Client: Here are a nanobody and its target, a bacterial HicB-like antitoxin domain protein.

Target: MRKIDLKIAIWKEGKYYVAQCLNVDISSFGKTKKEALENLDEALALYFEDAKAEKVSKIEKPELVNISLKYA

Starting nanobody: QVQLVESGGGLVQAGDSLRLSCAASGLTGRILLMGWFRQAPGREREFVASIFPRSGRTYGTDSVKGRFAISRDNAKNTMYLQMNSLKPEDTAVYYCAAQEPTPSVTEYDYWGQGTQVTVSS

A model of the two together, with the target as the first chain:
């Protein structure tokens, strides 16, 4: 059985934390970081019940950068 | 495919209680989260409450906190919204919705037809 390293990003949206698994682009939320991660774990478990792990993107050293766009 | 059917709406007096039901059918094993939304005439649809059916964890909007309680009966694939101490401001069409694992925490994949709740003063 292969281990899969997952990269999770967490941020705040209003009163809630949002947690996103970058590898499979699945998100969940909670009132605390811990809750958001627990709900995300449930979402991932359900997702992988019907999906093969071999299609999981490998993500190394993710970084957050700011980019400014101007548009009409 | 998942189908959602709401029931339990009606006309009640301020201060009364009402229980809404949402029966889910079809491929319900993929449902991660279920929720209730409401829409009053001339207003945008707003979130009311949600539940993760497997864990039982719930969330609700501040305006109904302490008055509404969301619950589920997994054996019947049914979600409930118990509405107590109803106010005229709660008058709306109430929609049941369900979400599979998804990139967006705010978007729901399946919606019911809605059930009318009218609270008179």
């Amino acid at each position: 059985m292969r281990k899969i390293d997952l990269k999770i990003a967490i941020w705040k949206e209003g009163k809630y934390y949002v947690a996103q698994c970058l590898n499979v682009d699945i998100s969940s939320f909670g009132k605390t970081k811990k809750e958001a991660l627990e709900n995300l774990d449930e979402a991932l478990a359900l997702y992988f019940e019907d999906a093969k792990a071999e299609k999981v993107s490998k993500i190394e050293k993710p970084e957050l950068v700011n980019i400014s766009l101007k548009y009409a | 495919q998942v189908q959602l059917v709401e029931s339990g709406g009606g006309l009640v007096q301020a201060g009364d209680s009402l229980r809404l039901s949402c029966a889910a059918s079809g491929l319900t094993g993929r449902i991660l989260l279920m929720g209730w939304f409401r829409q009053a005439p001339g207003r945008e649809r707003e979130f009311v409450a949600s539940i993760f059916p497997r864990s039982g964890r719930t969330y609700g909007t501040d305006s109904v906190k302490g008055r509404f309680a969301i619950s589920r009966d997994n054996a019947k694939n049914t979600m409930y919204l118990q509405m107590n101490s109803l106010k005229p401001e709660d008058t709306a069409v109430y929609y049941c919705a369900a979400q599979e694992p998804t990139p967006s925490v705010t978007e729901y994949d399946y919606w019911g037809q809605g059930t009318q709740v009218t609270v008179s003063s």

How does it sit?

Consultant: Numbering each chain sequentially, the binder's CDR1 and CDR2 lie along an acidic helical surface, while CDR3 meets the target's strand at Ser27. Mutated residues below are the binder's, and their partners are the target's. Structures and binding changes alike are computed predictions, not measurements.

Client: Leu33 rests on Phe29. Tyr59 packs against Tyr16, Phe29, Gly30, Lys31 and Glu35, and hydrogen-bonds to Glu35 and Asn39. Do valine in place of Leu33 and phenylalanine in place of Tyr59 reduce affinity?

Consultant: Yes, predicted affinity falls sharply, with no reliable pose. The missing hydroxyl or the shorter side chain could be responsible.

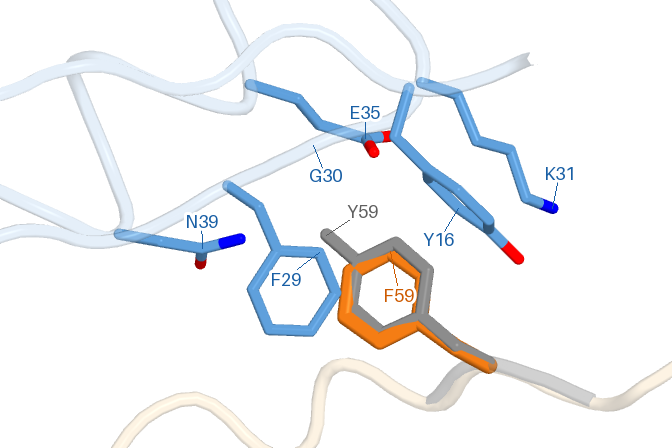
Phenylalanine (orange) in place of Tyr59 (gray), overlaid on the earlier pose, near target Tyr16, Phe29, Glu35 and Asn39 (blue). These views use one predicted model apiece and draw its polar contacts as dashes; the discussion ignores those that don't recur across predictions.

Client: Arg57 touches Glu35, salt-bridges Glu38 and hydrogen-bonds to Asn39. Pro101 nestles against Ile26, Leu46 and Tyr47. How does binding shift with leucine in place of Arg57 and alanine in place of Pro101?

Consultant: Predicted binding shifts downward, and placement becomes uncertain. Losing either charge or hydrophobic contact might explain it.

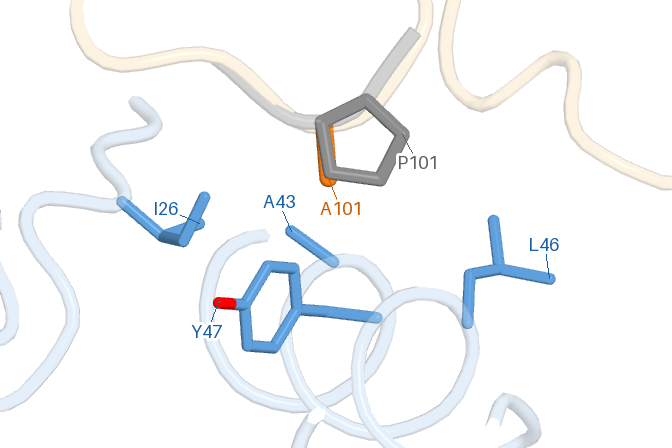
Alanine in place of Pro101, near target Ile26, Leu46 and Tyr47.

Client: Ser55 hydrogen-bonds to Glu42. Rate leucine in place of Ser55 with phenylalanine in place of Tyr59, the partner of Glu35 and Asn39.

Consultant: It is predicted to hurt, leaving no trustworthy pose. Both mutations remove hydroxyls, which this polar surface probably prefers.

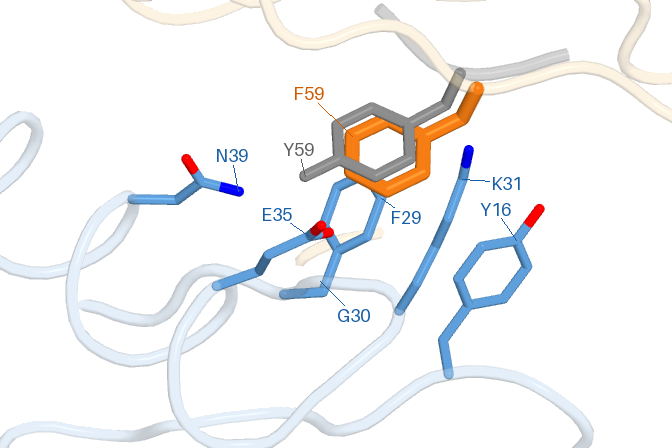
Phenylalanine in place of Tyr59, near target Phe29, Glu35 and Asn39.

Client: Arg54 salt-bridges Glu49. With glutamine in place of Arg54 and asparagine in place of Tyr59, whose ring meets Tyr16 and Phe29, would the binder hold more firmly?

Consultant: No, far less firmly in the model, without a settled pose. Polarity alone probably cannot replace a charge and a ring.

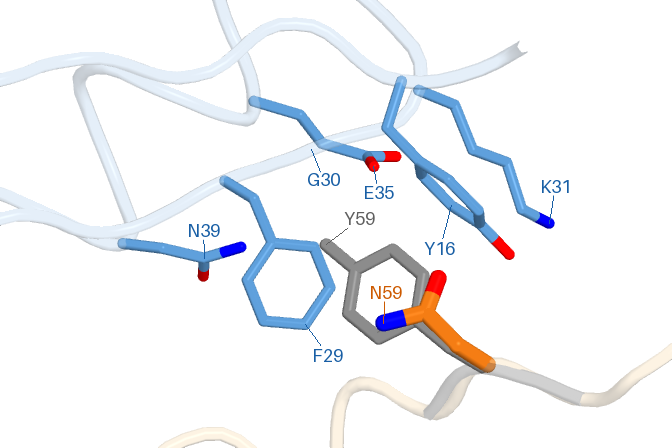
Asparagine in place of Tyr59, overlaid on the earlier pose, near target Tyr16, Phe29 and Asn39.

Client: Pro103 touches Asp25 and makes a backbone hydrogen bond to Ser27. Does arginine in place of Pro103 compromise binding?

Consultant: No, it is predicted to match the template, our best design so far, which stays. Arginine keeps both contacts and salt-bridges Asp25, a gain perhaps offset by losing proline's rigidity.

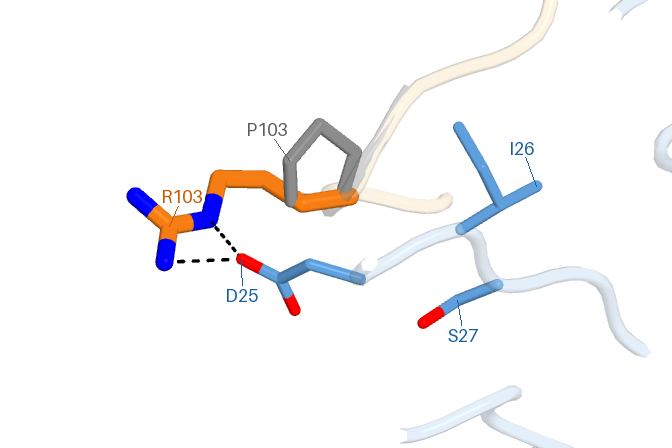
Arginine in place of Pro103, near target Asp25 and Ser27.

Client: Leu32 contacts Glu42 and Ala43, and Phe52 contacts Phe29, Asn39 and Glu42. Do tyrosine in place of Leu32 and tyrosine in place of Phe52 reduce affinity?

Consultant: Yes, computed affinity drops steeply, and no convincing pose emerges. The larger side chains may crowd the helix.

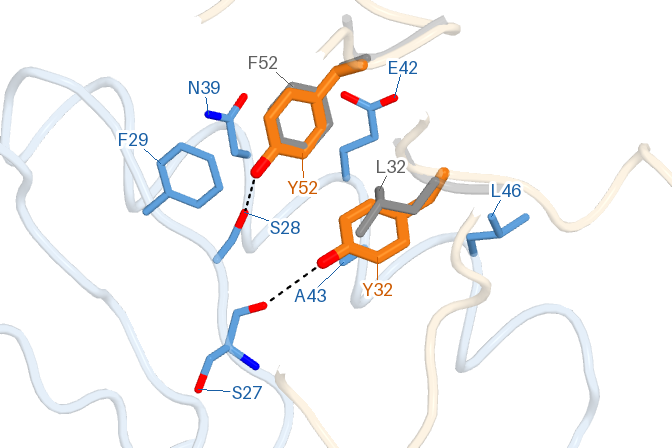
Tyrosines in place of Leu32 and Phe52, near target Phe29, Asn39, Glu42 and Ala43.

Client: Pro101 sits by Ile26, Leu46 and Tyr47, and Pro103 by Asp25. How does binding shift with isoleucine in place of Pro101 and lysine in place of Pro103?

Consultant: Far downward in the prediction, with the docking unresolved. Since position 103 tolerates arginine, I suspect position 101, though this mutant cannot separate them.

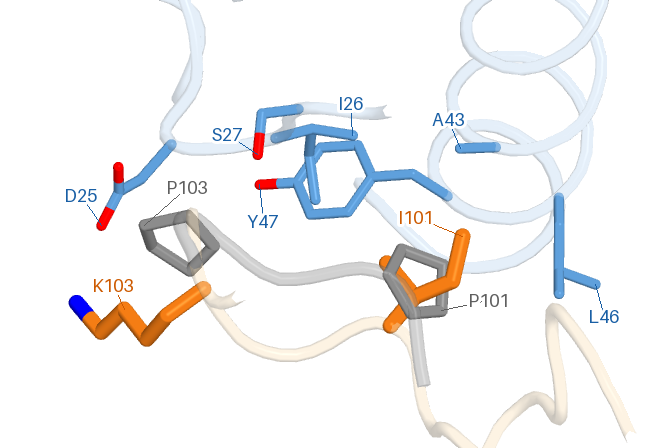
Isoleucine in place of Pro101 and lysine in place of Pro103, near target Asp25, Ile26, Leu46 and Tyr47.

Client: Val105 covers Val18, Ser27, Ser28 and Phe29. Rate serine in place of Val105 with alanine in place of Pro101, which meets Leu46's hydrophobic patch.

Consultant: It is expected to hurt badly, and yields no dependable pose. Both mutations probably strip away nonpolar packing.

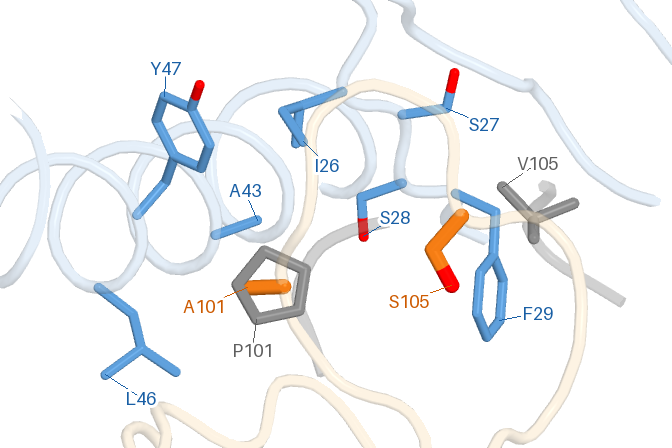
Serine in place of Val105 and alanine in place of Pro101, overlaid on the earlier pose, near target Ile26, Phe29 and Leu46.

Client: Phe52 lies against Phe29, Asn39 and Glu42, while Arg54 pairs with Glu49. Would isoleucine in place of Phe52 and methionine in place of Arg54 hold more firmly?

Consultant: No, predicted binding is much weaker and the placement unclear. The flat ring, the charge or both may be needed.

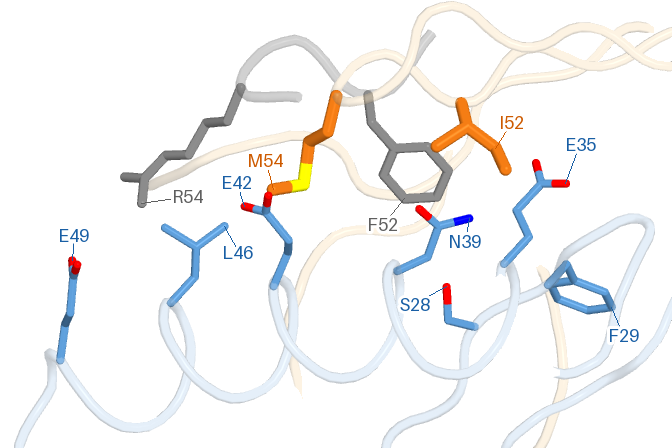
Isoleucine in place of Phe52 and methionine in place of Arg54, near target Phe29, Glu42 and Glu49.

Client: Thr102 hydrogen-bonds to Ser27, backbone to backbone. Does serine in place of Thr102 compromise binding?

Consultant: No, it is a predicted improvement and becomes the template. That bond persists, and the binder's Tyr59 stops packing on Glu35, so the contacts don't explain the gain.

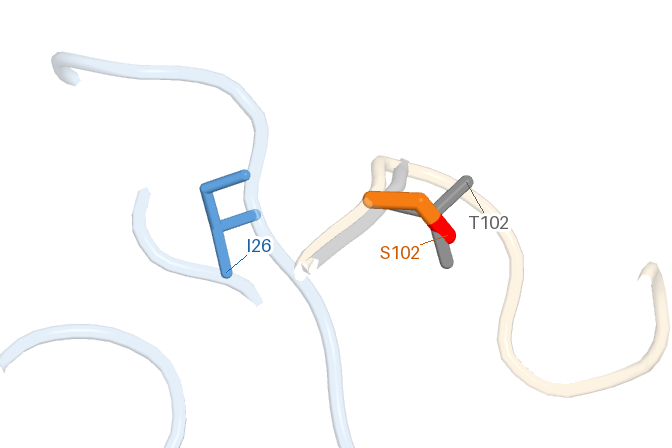
Serine in place of Thr102, near target Ile26.

Client: Neither Pro53 nor Ser104 steadily touches the target. Do serine in place of Pro53 and histidine in place of Ser104 reduce affinity?

Consultant: No, predicted affinity increases, and both enter the template. Ser53 grazes Glu42, His104 has no steady partner, and the binder's Ser55 gains a backbone hydrogen bond to Glu42. CDR2 may settle better without proline, but neither mutation is isolated.

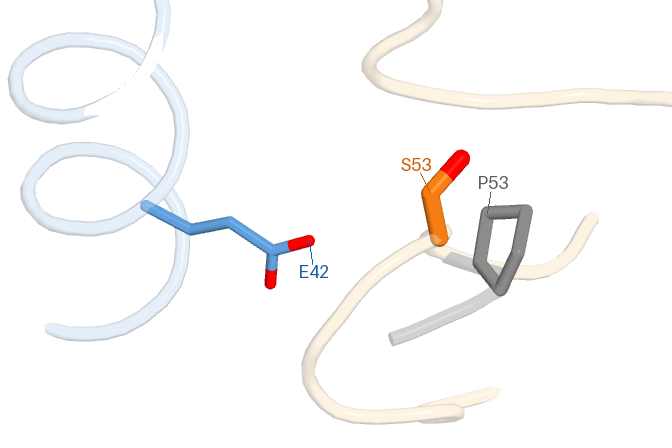
Serine in place of Pro53, near target Glu42.

Client: Arg57 engages Glu35, Glu38 and Asn39, and Ser102's backbone bonds to Ser27. How does binding shift with valine in place of Arg57 and alanine in place of Ser102?

Consultant: Downward, the model predicts. Alanine keeps the backbone bond, and the binder's Tyr59 packs on Glu35 again, but valine only brushes Glu35 and Asn39. Losing arginine's salt bridge and hydrogen bond is the likelier cause.

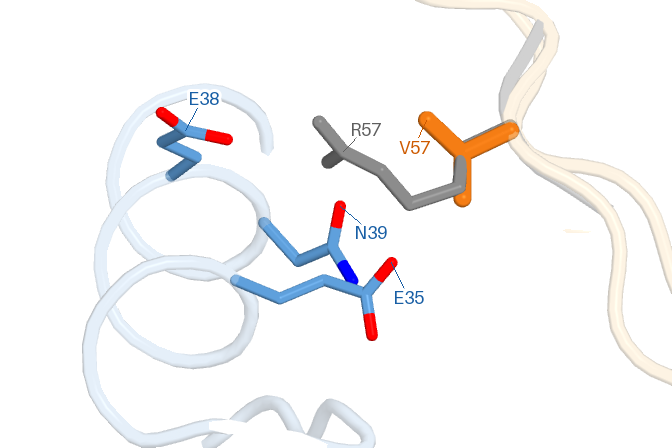
Valine in place of Arg57, near target Glu35, Glu38 and Asn39.

Client: Arg30 salt-bridges Asp50. Arg54 salt-bridges Glu49 and now meets Glu42 through packing and a backbone bond. Rate phenylalanine in place of Arg30 with histidine in place of Arg54.

Consultant: It hurts predicted binding. The Asp50 packing and Glu42 contacts survive, but both salt bridges vanish, suggesting that charge matters here.

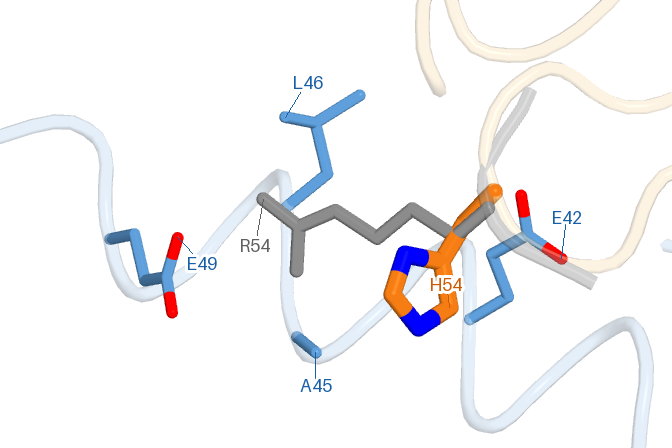
Histidine in place of Arg54, near target Glu42 and Glu49.

Client: Ser50 skims Phe29, and Val105 now rests on Ser27, Ser28 and Phe29. Would leucine in place of Ser50 and tyrosine in place of Val105 hold more firmly?

Consultant: Yes, more firmly in the model, and both join the template. Leu50 packs on Phe29. Tyr105 covers Glu13, Val18, Ser28 and Phe29, hydrogen-bonds to Glu13 and makes a backbone bond to Ser27. Fuller coverage of the strands probably outweighs the packing lost elsewhere: the binder's Leu33 and Phe52 leave Phe29, and Arg57 leaves Glu35.

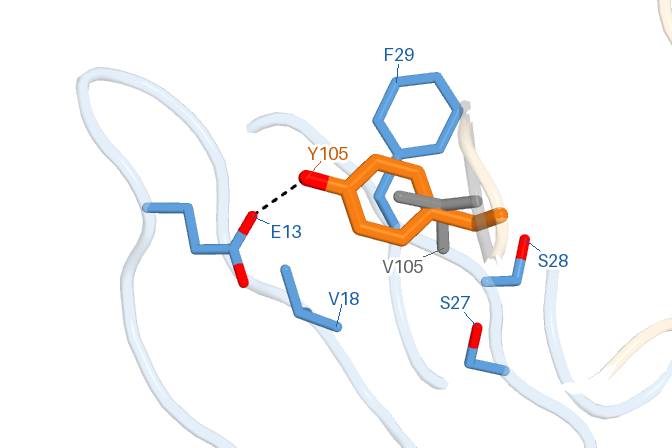
Tyrosine in place of Val105, near target Glu13, Val18 and Phe29.

Client: Gly29 just grazes Leu46. Does arginine in place of Gly29 compromise binding?

Consultant: No, predicted binding matches the template, which stays. Arginine salt-bridges Asp50, and the binder's Pro103 gains a backbone bond to Gln20. With Arg30 already pairing with Asp50, another charge may be redundant.

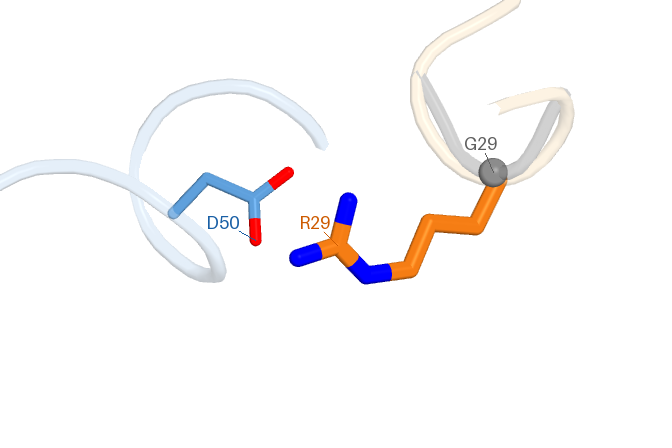
Arginine in place of Gly29, near target Asp50.

Client: Arg30 pairs with Asp50, and Ser55 bonds to Glu42 through both side chain and backbone. Do tyrosine in place of Arg30 and glycine in place of Ser55 reduce affinity?

Consultant: Yes, predicted affinity decreases. Asp50 packing and the backbone bond remain, and the binder's Arg57 touches Glu35 again. The lost salt bridge and side-chain hydrogen bond probably outweigh that.

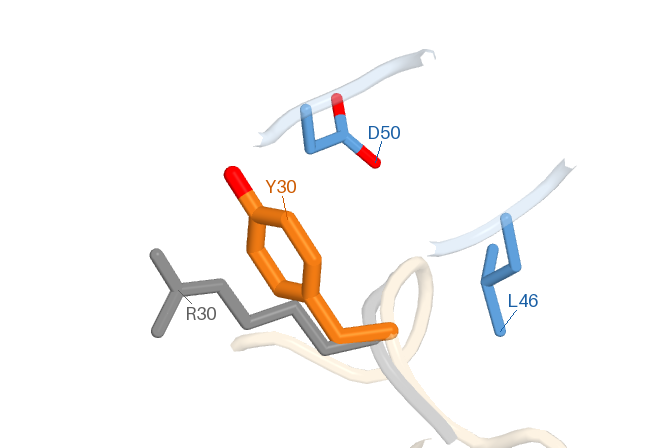
Tyrosine in place of Arg30, near target Leu46 and Asp50.

Client: Which design is best overall?

Consultant: The template carrying Leu50, Ser53, Ser102, His104 and Tyr105. It is predicted to bind far better than the start, with moderate confidence in its interface.

Final nanobody: QVQLVESGGGLVQAGDSLRLSCAASGLTGRILLMGWFRQAPGREREFVALIFSRSGRTYGTDSVKGRFAISRDNAKNTMYLQMNSLKPEDTAVYYCAAQEPSPHYTEYDYWGQGTQVTVSS

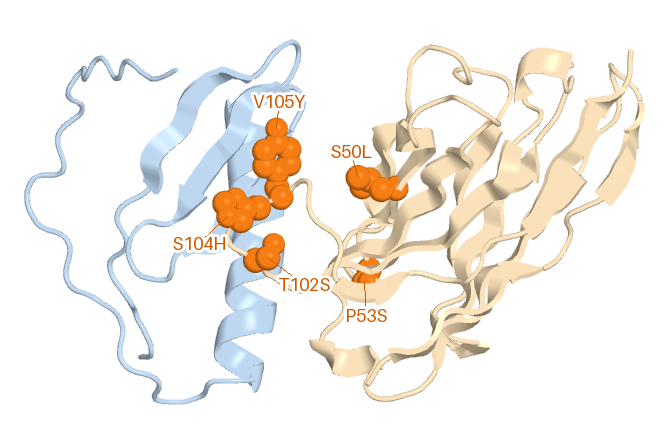
The final complex, with the target pale blue, the binder pale orange and mutated side chains as orange spheres.

Client: What does this target want from a binder?

Consultant: The predictions favor arginines at binder positions 30, 54 and 57, facing the target's Asp50, Glu49 and Glu38, and hydroxyls on Ser55 and Tyr59 for the same helical surface. They favor snug nonpolar packing from Leu32, Phe52 and Pro101, serine at 102 with its backbone paired to the target's Ser27, and Leu50 with Tyr105 over the target's Phe29.

They disfavor removing those charges and hydroxyls or resizing positions 32, 52 and 101, although that evidence comes from paired mutations. Extra arginines at 29 or 103 bring no clear predicted benefit.